The starting design is a 76-residue helical minibinder aimed at a stress-response A/B barrel domain-containing protein from Actinomycetes.

Target: MTTRATTGRWQRPGRRAFPARRRSPGQAHYPWKGKALIYHCTRFKVKPEVSEEDIAAALASMREQGAANPNIEFSVVGPDFGGEFQYGAVSGIKDIEAYAAMMNDPAHLERDRTGLPMVEKFASFDITDDPDLEIGAKIAEVHRRRFEEQPDIAGLVAGIEYTGSAAPGKDNT

Starting binder: SREDQIEFIEWVLSLLIKKDVDPKNIAQVRDRLRRALEAAEASSGDGGGVSAETAREVRAVLREADAHLERARRRQ

Backbone model:
Amino acid sequence: MTTRATTGRWQRPGRRAFPARRRSPGQAHYPWKGKALIYHCTRFKVKPEVSEEDIAAALASMREQGAANPNIEFSVVGPDFGGEFQYGAVSGIKDIEAYAAMMNDPAHLERDRTGLPMVEKFASFDITDDPDLEIGAKIAEVHRRRFEEQPDIAGLVAGIEYTGSAAPGKDNT
Amino acid sequence: SREDQIEFIEWVLSLLIKKDVDPKNIAQVRDRLRRALEAAEASSGDGGGVSAETAREVRAVLREADAHLERARRRQ
């Protein structure tokens, strides 16, 4: 059991010439329409006693679930840079119904149960261009119901240093 | 905000007590809530603190959790 970092080295970013931003001639500027998504984002730092092997397995499981879940349009799981976290994930989700189905999927719930005990610090938030003015309240309601139905998961989240959109406000307005 | 986070932890702790979940989980959340309140009150600036009402409610839930955990220990 070791918490030693791997020998992989963060390299200084190479300087690249970045030309002035221009649209490619072959990519017409469209108004983006009909493709609103909810981007579910997590960032986390793992407890120091968790082995590199366990971390790698957890990240692989997250990638496999992201690829397999029909409610997830795409997912990214990887290192987190520029902050106090170590890893993160972004999942693209087409609407609130898919969001609820993903959050309540049995494989996702089990990942919460096995993964959250490994976590020292956790941030969860959602970014969206969905025009529904009530989308934030709907996301909050998904989380409120999930915590009421899965109180063990609620306890795991509240027991760690947590920030995020998963926290319902008073009275869930 | 810090007050929103404290209110979330308090809400979860109340839920766990009501559902009578594993005492280890209740104790963990209780400890987190106590630390969060202490940190908020130690921040002497008003921009990061909690209202007196919230602090009172949180302390009431912390006392309820302690009593619940003591009853659970006696049953074990």

Every structure and binding verdict here comes from computation, not experiment. Residues named below with numbers above 100 are the target's, and the rest are the binder's.

The binder's first helix lies across a largely helical patch of the target. Phe8 nestles among Phe147, Val157, Ala158, Tyr162, Ala167 and Pro168, while Trp11 covers Arg144, Phe147, Glu148 and Pro168. Val12, Leu15, Leu16 and Lys19 extend the contact, and Val21, in a loop, meets Pro151. From the second helix, Gln28, Val29 and Arg32 face the stretch from Gly155 to Ile160.

## Positions 15 and 29

Would phenylalanine in place of Leu15, with tyrosine in place of Val29, likely compromise the binder's hold? Yes, the predicted loss is large. Leu15 rests on Glu148 and Val29 on Gly155 and Ala158, but the mutant finds no reliable pose. The rings may be too bulky for these close fits.

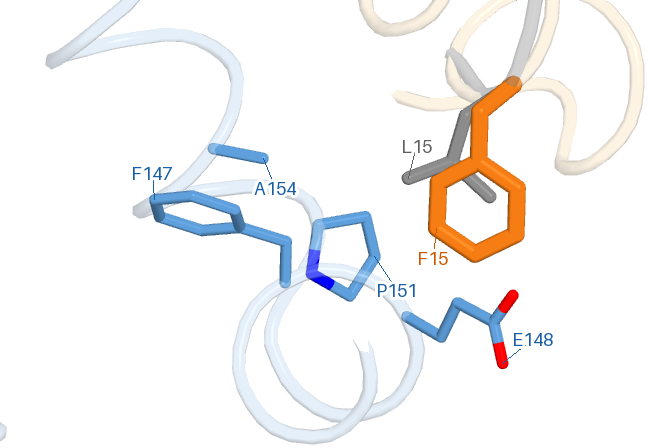
Phenylalanine in place of Leu15, overlaid on the earlier pose near Glu148 and Pro151, with old side chains gray, new ones orange and target residues blue. Throughout, dashed lines are the polar contacts of just the one model drawn; some don't hold up in repeat predictions, and the text doesn't count them.

## Positions 7 and 8

With alanine in place of Glu7 and arginine in place of Phe8, is predicted binding up, down or flat? Sharply down, with no dependable placement. Glu7 has no steady partner, so the likelier cause is putting a charge in Phe8's largely nonpolar pocket.

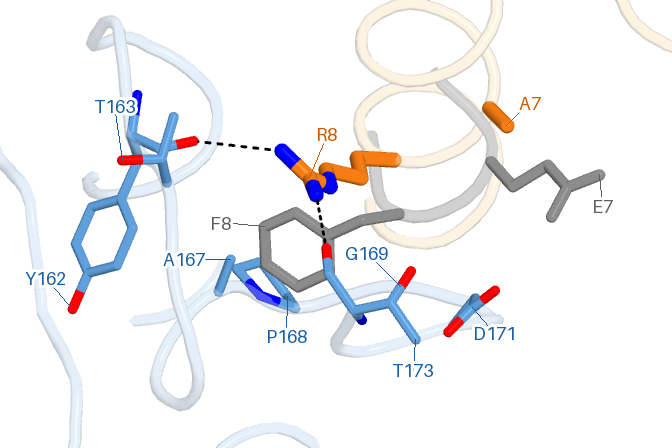
Arg8 and Ala7 near the target's Tyr162, Ala167 and Pro168.

## Positions 9 and 32

With valine in place of Ile9 and methionine in place of Arg32, does the mutant bind better or worse than the best design so far? Much worse, by prediction. Val9 sits more firmly on Ala158, and Gln5 settles against Tyr162. Met32 still touches Gly159, but it cannot supply arginine's hydrogen bond to the Ile160 backbone, a plausible cost.

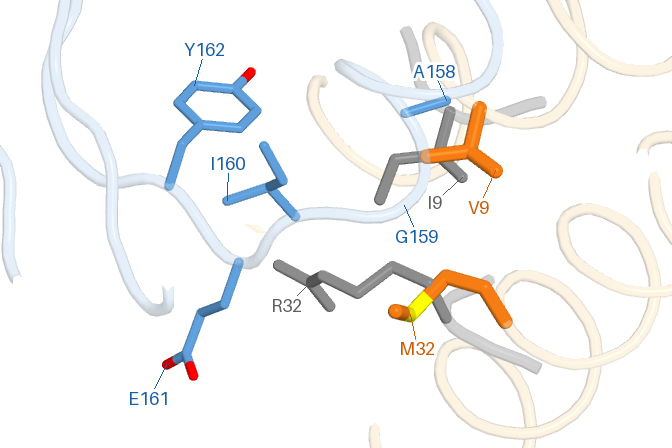
Met32 and Val9 beside the target's Ala158, Gly159 and Ile160.

## Positions 15 and 19

Would phenylalanine in place of Leu15 and glutamate in place of Lys19 likely loosen the grip? Yes, the modelled loss is severe, and no convincing pose emerges. Leu15 originally meets Glu148, and Lys19 meets Pro151. The ring may crowd its site, and a new negative charge may repel Glu148.

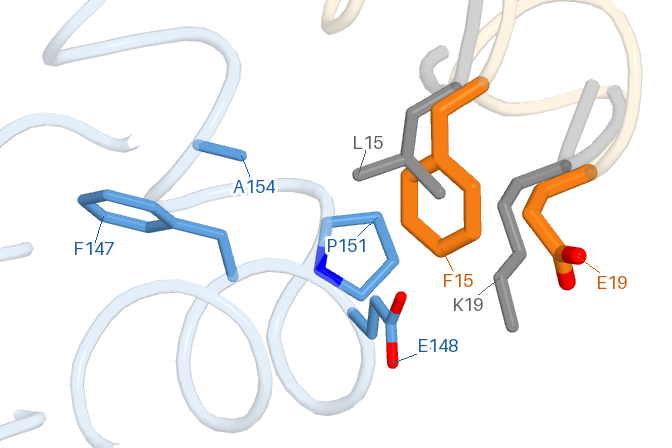
Phe15 and Glu19 near the target's Glu148 and Pro151.

## Positions 11 and 21

Up, down or flat: what do phenylalanine in place of Trp11 and alanine in place of Val21 do to modelled binding? Far down. The smaller ring only grazes Arg144, Phe147 and Pro168 and misses Glu148, while Ala21 leaves Pro151. Both mutations remove covering surface, and contacts with Gly155 and Gly159 also disappear.

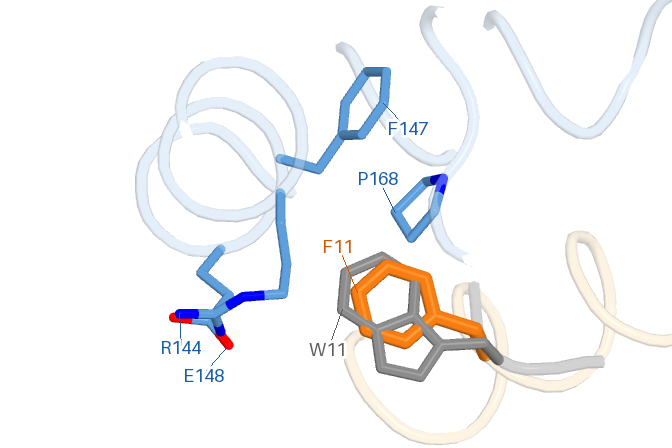
Phenylalanine in place of Trp11, near Arg144, Phe147, Glu148 and Pro168.

## Positions 5 and 32

Is binding better or worse with methionine in place of Gln5 and aspartate in place of Arg32? The prediction is worse. Met5, like glutamine, only brushes Tyr162. Asp32 loses the Ile160 hydrogen bond, perhaps because a carboxylate cannot donate one. The binder shifts, and Leu16, Lys19 and Val29 each give up a contact.

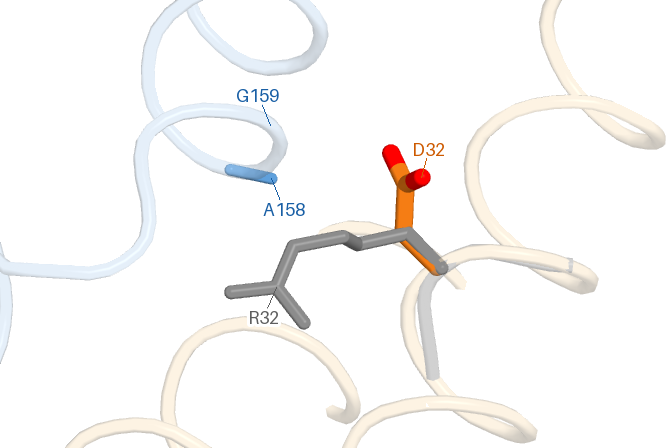
Aspartate in place of Arg32 near Ala158 and Gly159, with the old binder overlaid on the new pose.

## Positions 7 and 32

Would aspartate in place of Glu7 and leucine in place of Arg32 likely weaken the hold? Yes, it is predicted to weaken greatly, leaving no trustworthy pose. Glu7 has no regular contact to lose, so suspicion falls on leucine, which cannot hydrogen-bond to Ile160 as arginine does.

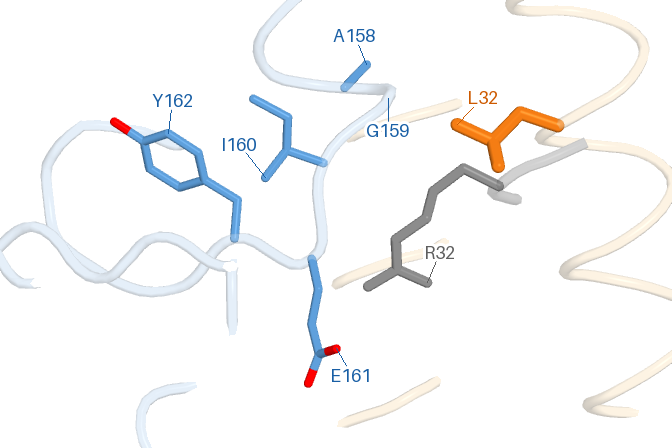
Leucine in place of Arg32, near Gly159 and Ile160.

## Positions 15 and 57

Do isoleucine in place of Leu15 and glutamine in place of Glu57 send expected binding up, down or neither? Down. Ile15 keeps the Glu148 contact, and Gln57, on the third helix, gains a hydrogen bond to Lys170. However, Leu16 leaves Gly155, possibly because isoleucine's branch near the backbone alters how the helix sits.

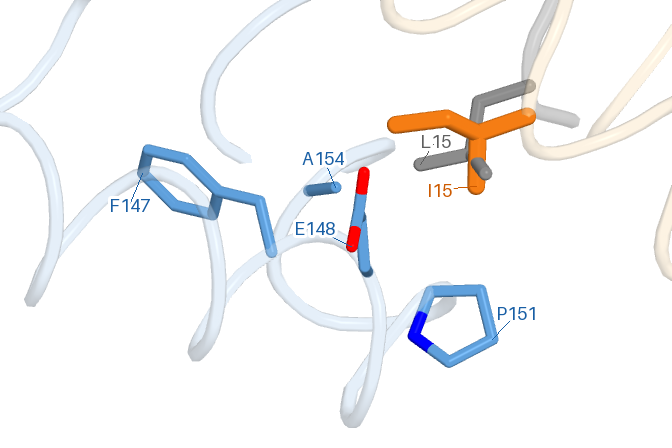
Isoleucine in place of Leu15, near Glu148 and Pro151.

## Positions 21 and 32

With glutamine in place of Val21 and asparagine in place of Arg32, does the mutant hold the target better or worse than the best design so far? Better, by prediction, and both mutations are carried forward. Gln21 keeps valine's contact with Pro151. Asn32 retains Gly159 and the Ile160 hydrogen bond, and adds one to the Ala158 backbone. A short amide seems well suited to this exposed backbone, though neither mutation is tested alone.

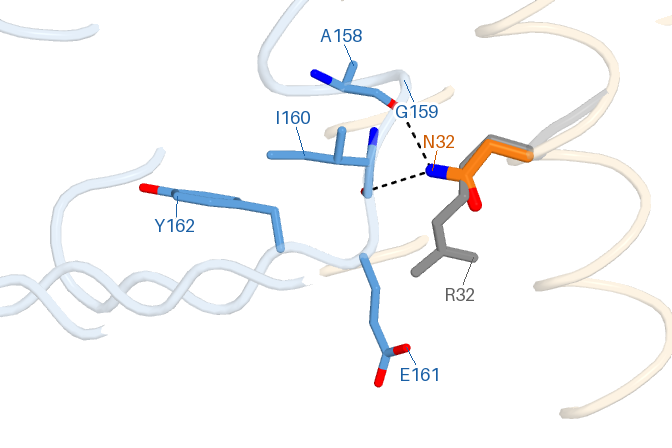
Asparagine in place of Arg32, beside Ala158, Gly159 and Ile160.

## Positions 5 and 15

Would arginine in place of Gln5 and valine in place of Leu15 likely compromise the hold? Yes, the computed loss is heavy. In the best design so far, Gln5 hydrogen-bonds to the Tyr162 backbone, which arginine merely skims. Valine, shorter than leucine, loses Glu148 and scarcely reaches Pro151. Asn32's bond to Ile160 also goes.

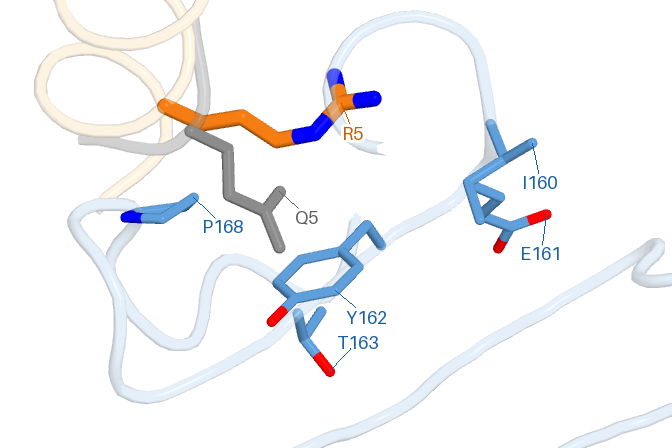
Arginine in place of Gln5, near Ile160, Glu161 and Tyr162.

## Positions 16 and 19

With tyrosine in place of Leu16 and asparagine in place of Lys19, is computed binding up, down or flat? Down. Tyr16 hydrogen-bonds to the backbone of Pro151 and Gly155, where leucine simply rests, but Asn19 lets go of Pro151. The binder shifts and Phe8 loses Tyr162 and Ala167, so the new bonds may come at the expense of overall fit.

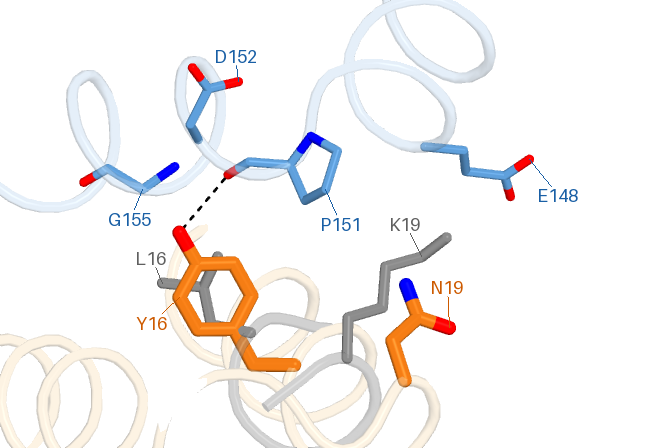
Tyr16 and Asn19 near the target's Pro151 and Gly155.

## Positions 21 and 29

Is the binder better or worse off with methionine in place of Gln21 and threonine in place of Val29? Worse, in the prediction. Met21 adds Asp152 to the Pro151 contact, but Thr29 hardly meets Gly155 and Ala158, and Gln28 leaves Gly159. Threonine's hydroxyl may suit this snug spot less than valine's methyl.

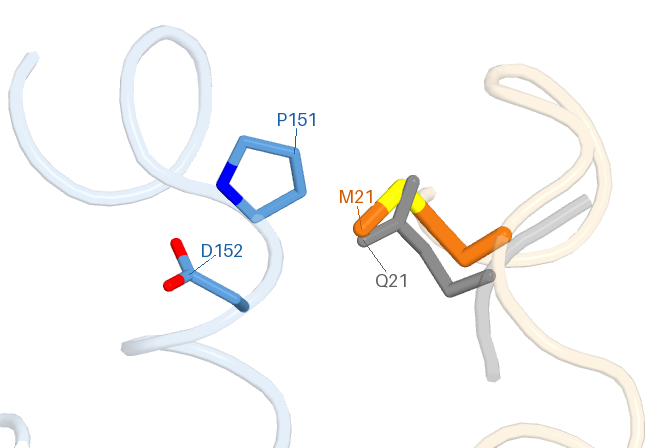
Methionine in place of Gln21, near Pro151 and Asp152.

## Positions 8 and 19

Would tyrosine in place of Phe8 and leucine in place of Lys19 likely hurt binding? Yes, by a wide predicted margin. Leu19 keeps Pro151, but Tyr8 loses Val157 and Tyr162, suggesting little room for a hydroxyl. Asn25 gains contacts with Asp152 and Gly155, while Gln28 parts from Gly159.

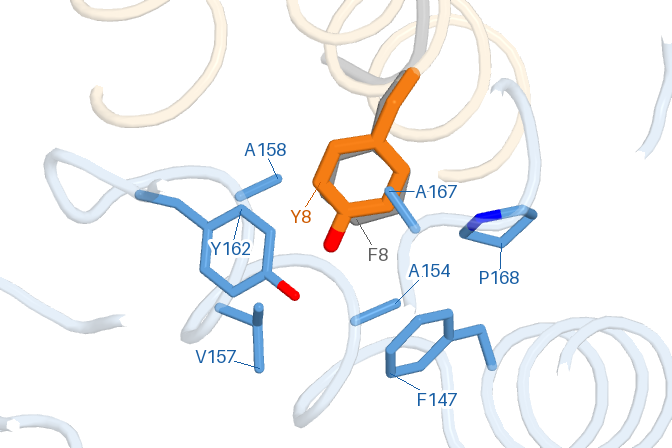
Tyrosine in place of Phe8, near Phe147, Val157, Ala158 and Tyr162.

## Positions 15 and 30

Up, down or flat: where do isoleucine in place of Leu15 and lysine in place of Arg30 take predicted binding? Down. Position 30 makes no steady contact either way, whereas Ile15 meets Glu148 and Pro151 only faintly, and Asn32 loses its Ile160 bond. Leucine's particular shape appears to matter.

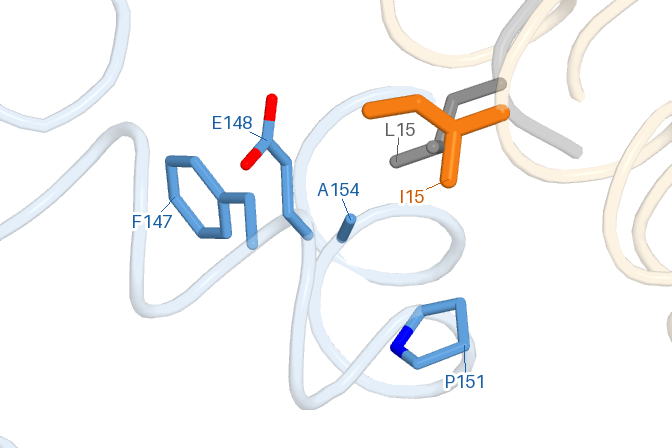
Isoleucine in place of Leu15, beside Phe147, Glu148 and Pro151.

## Positions 21 and 36

Does the binder fare better or worse with methionine in place of Gln21 and threonine in place of Ala36? Neither; predicted binding looks about equal, and the mutations are not kept. Met21 again reaches Pro151 and Asp152, while position 36 stays off the target. This points to Thr29 as the trouble in the earlier Met21 mutant.

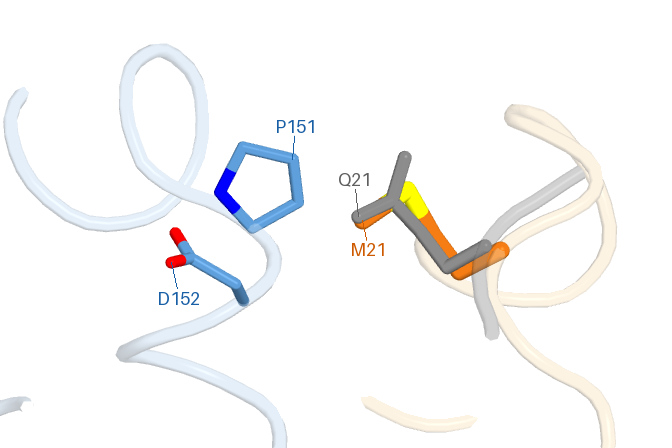
Methionine in place of Gln21, beside Pro151 and Asp152.

## Positions 15 and 21

Would phenylalanine in place of Leu15 and glycine in place of Gln21 likely weaken the grip? Yes, the expected loss is large. Phe15 keeps Glu148 and Pro151, but glycine has no side chain to offer Pro151. Leu16 and Lys19 also lose contacts, perhaps through crowding by the ring or a looser loop.

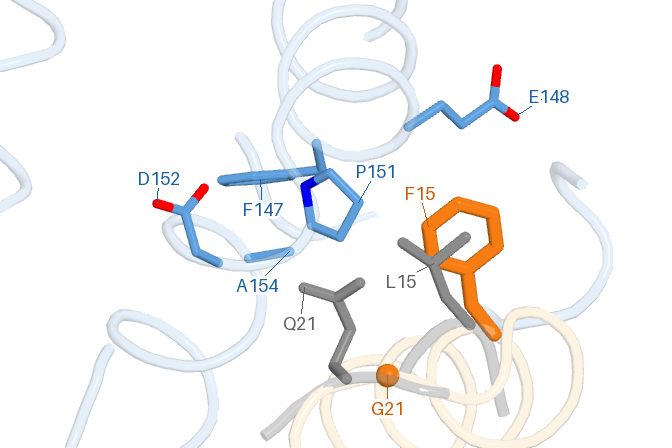
Phe15 and Gly21 near the target's Glu148, Pro151 and Asp152.

## Positions 25 and 28

With leucine in place of Asn25 and asparagine in place of Gln28, is modelled binding up, down or flat? Up, and both mutations are kept. Asn25 has no steady partner, but leucine lies against Asp152, Gly155 and Leu156. That added packing plausibly outweighs the losses: the shorter Asn28 gives up a hydrogen bond to the Gly159 backbone, and Phe8 leaves Tyr162.

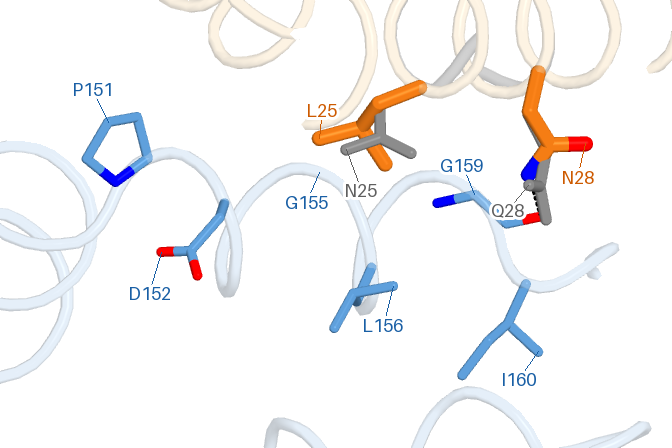
Leu25 and Asn28 near the target's Asp152, Gly155, Leu156 and Gly159.

## What the target wants

The best design overall carries Gln21, Leu25, Asn28 and Asn32. It is predicted to bind far better than the start, with a confidently modelled interface.

Final binder: SREDQIEFIEWVLSLLIKKDQDPKLIANVRDNLRRALEAAEASSGDGGGVSAETAREVRAVLREADAHLERARRRQ

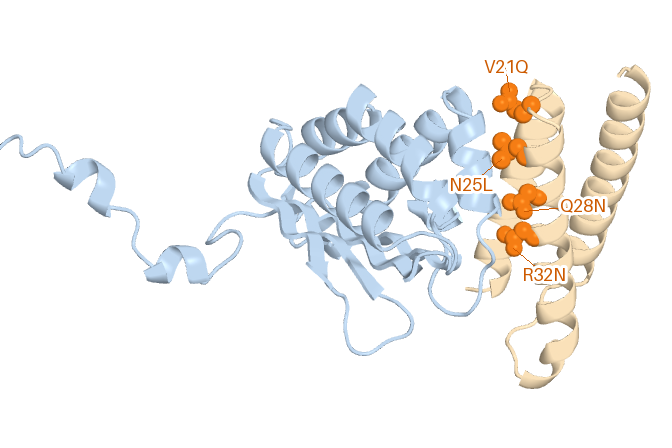
The final complex, with the target pale blue, the binder pale orange and side chains that differ from the start as orange spheres.

The predictions favor an aromatic core, with Phe8 against Phe147, Val157, Ala158 and Pro168, and the broad ring of Trp11 over Arg144, Phe147 and Glu148. Beside it, Val12, Leu15, Leu16, Leu25 and Val29 supply compact nonpolar side chains along the target's surface from Glu148 to Ala158. Position 21 seems to need enough length to reach Pro151, and either glutamine or methionine serves.

At the rim, they favor hydrogen-bond donors facing the target's backbone: Asn32 for Ala158 and Ile160, and Lys19 for Glu148. In the final model, Glu7 also forms a salt bridge with Lys170, and Arg35 with Glu161.

The changes to avoid appear to be a charge or hydroxyl at position 8, a smaller ring at 11, a ring or a branch next to the backbone at 15, a very small residue at 21, a bulky or polar one at 29, and a side chain unable to donate a hydrogen bond at 32. Because every mutant carries two mutations, these preferences remain inferences.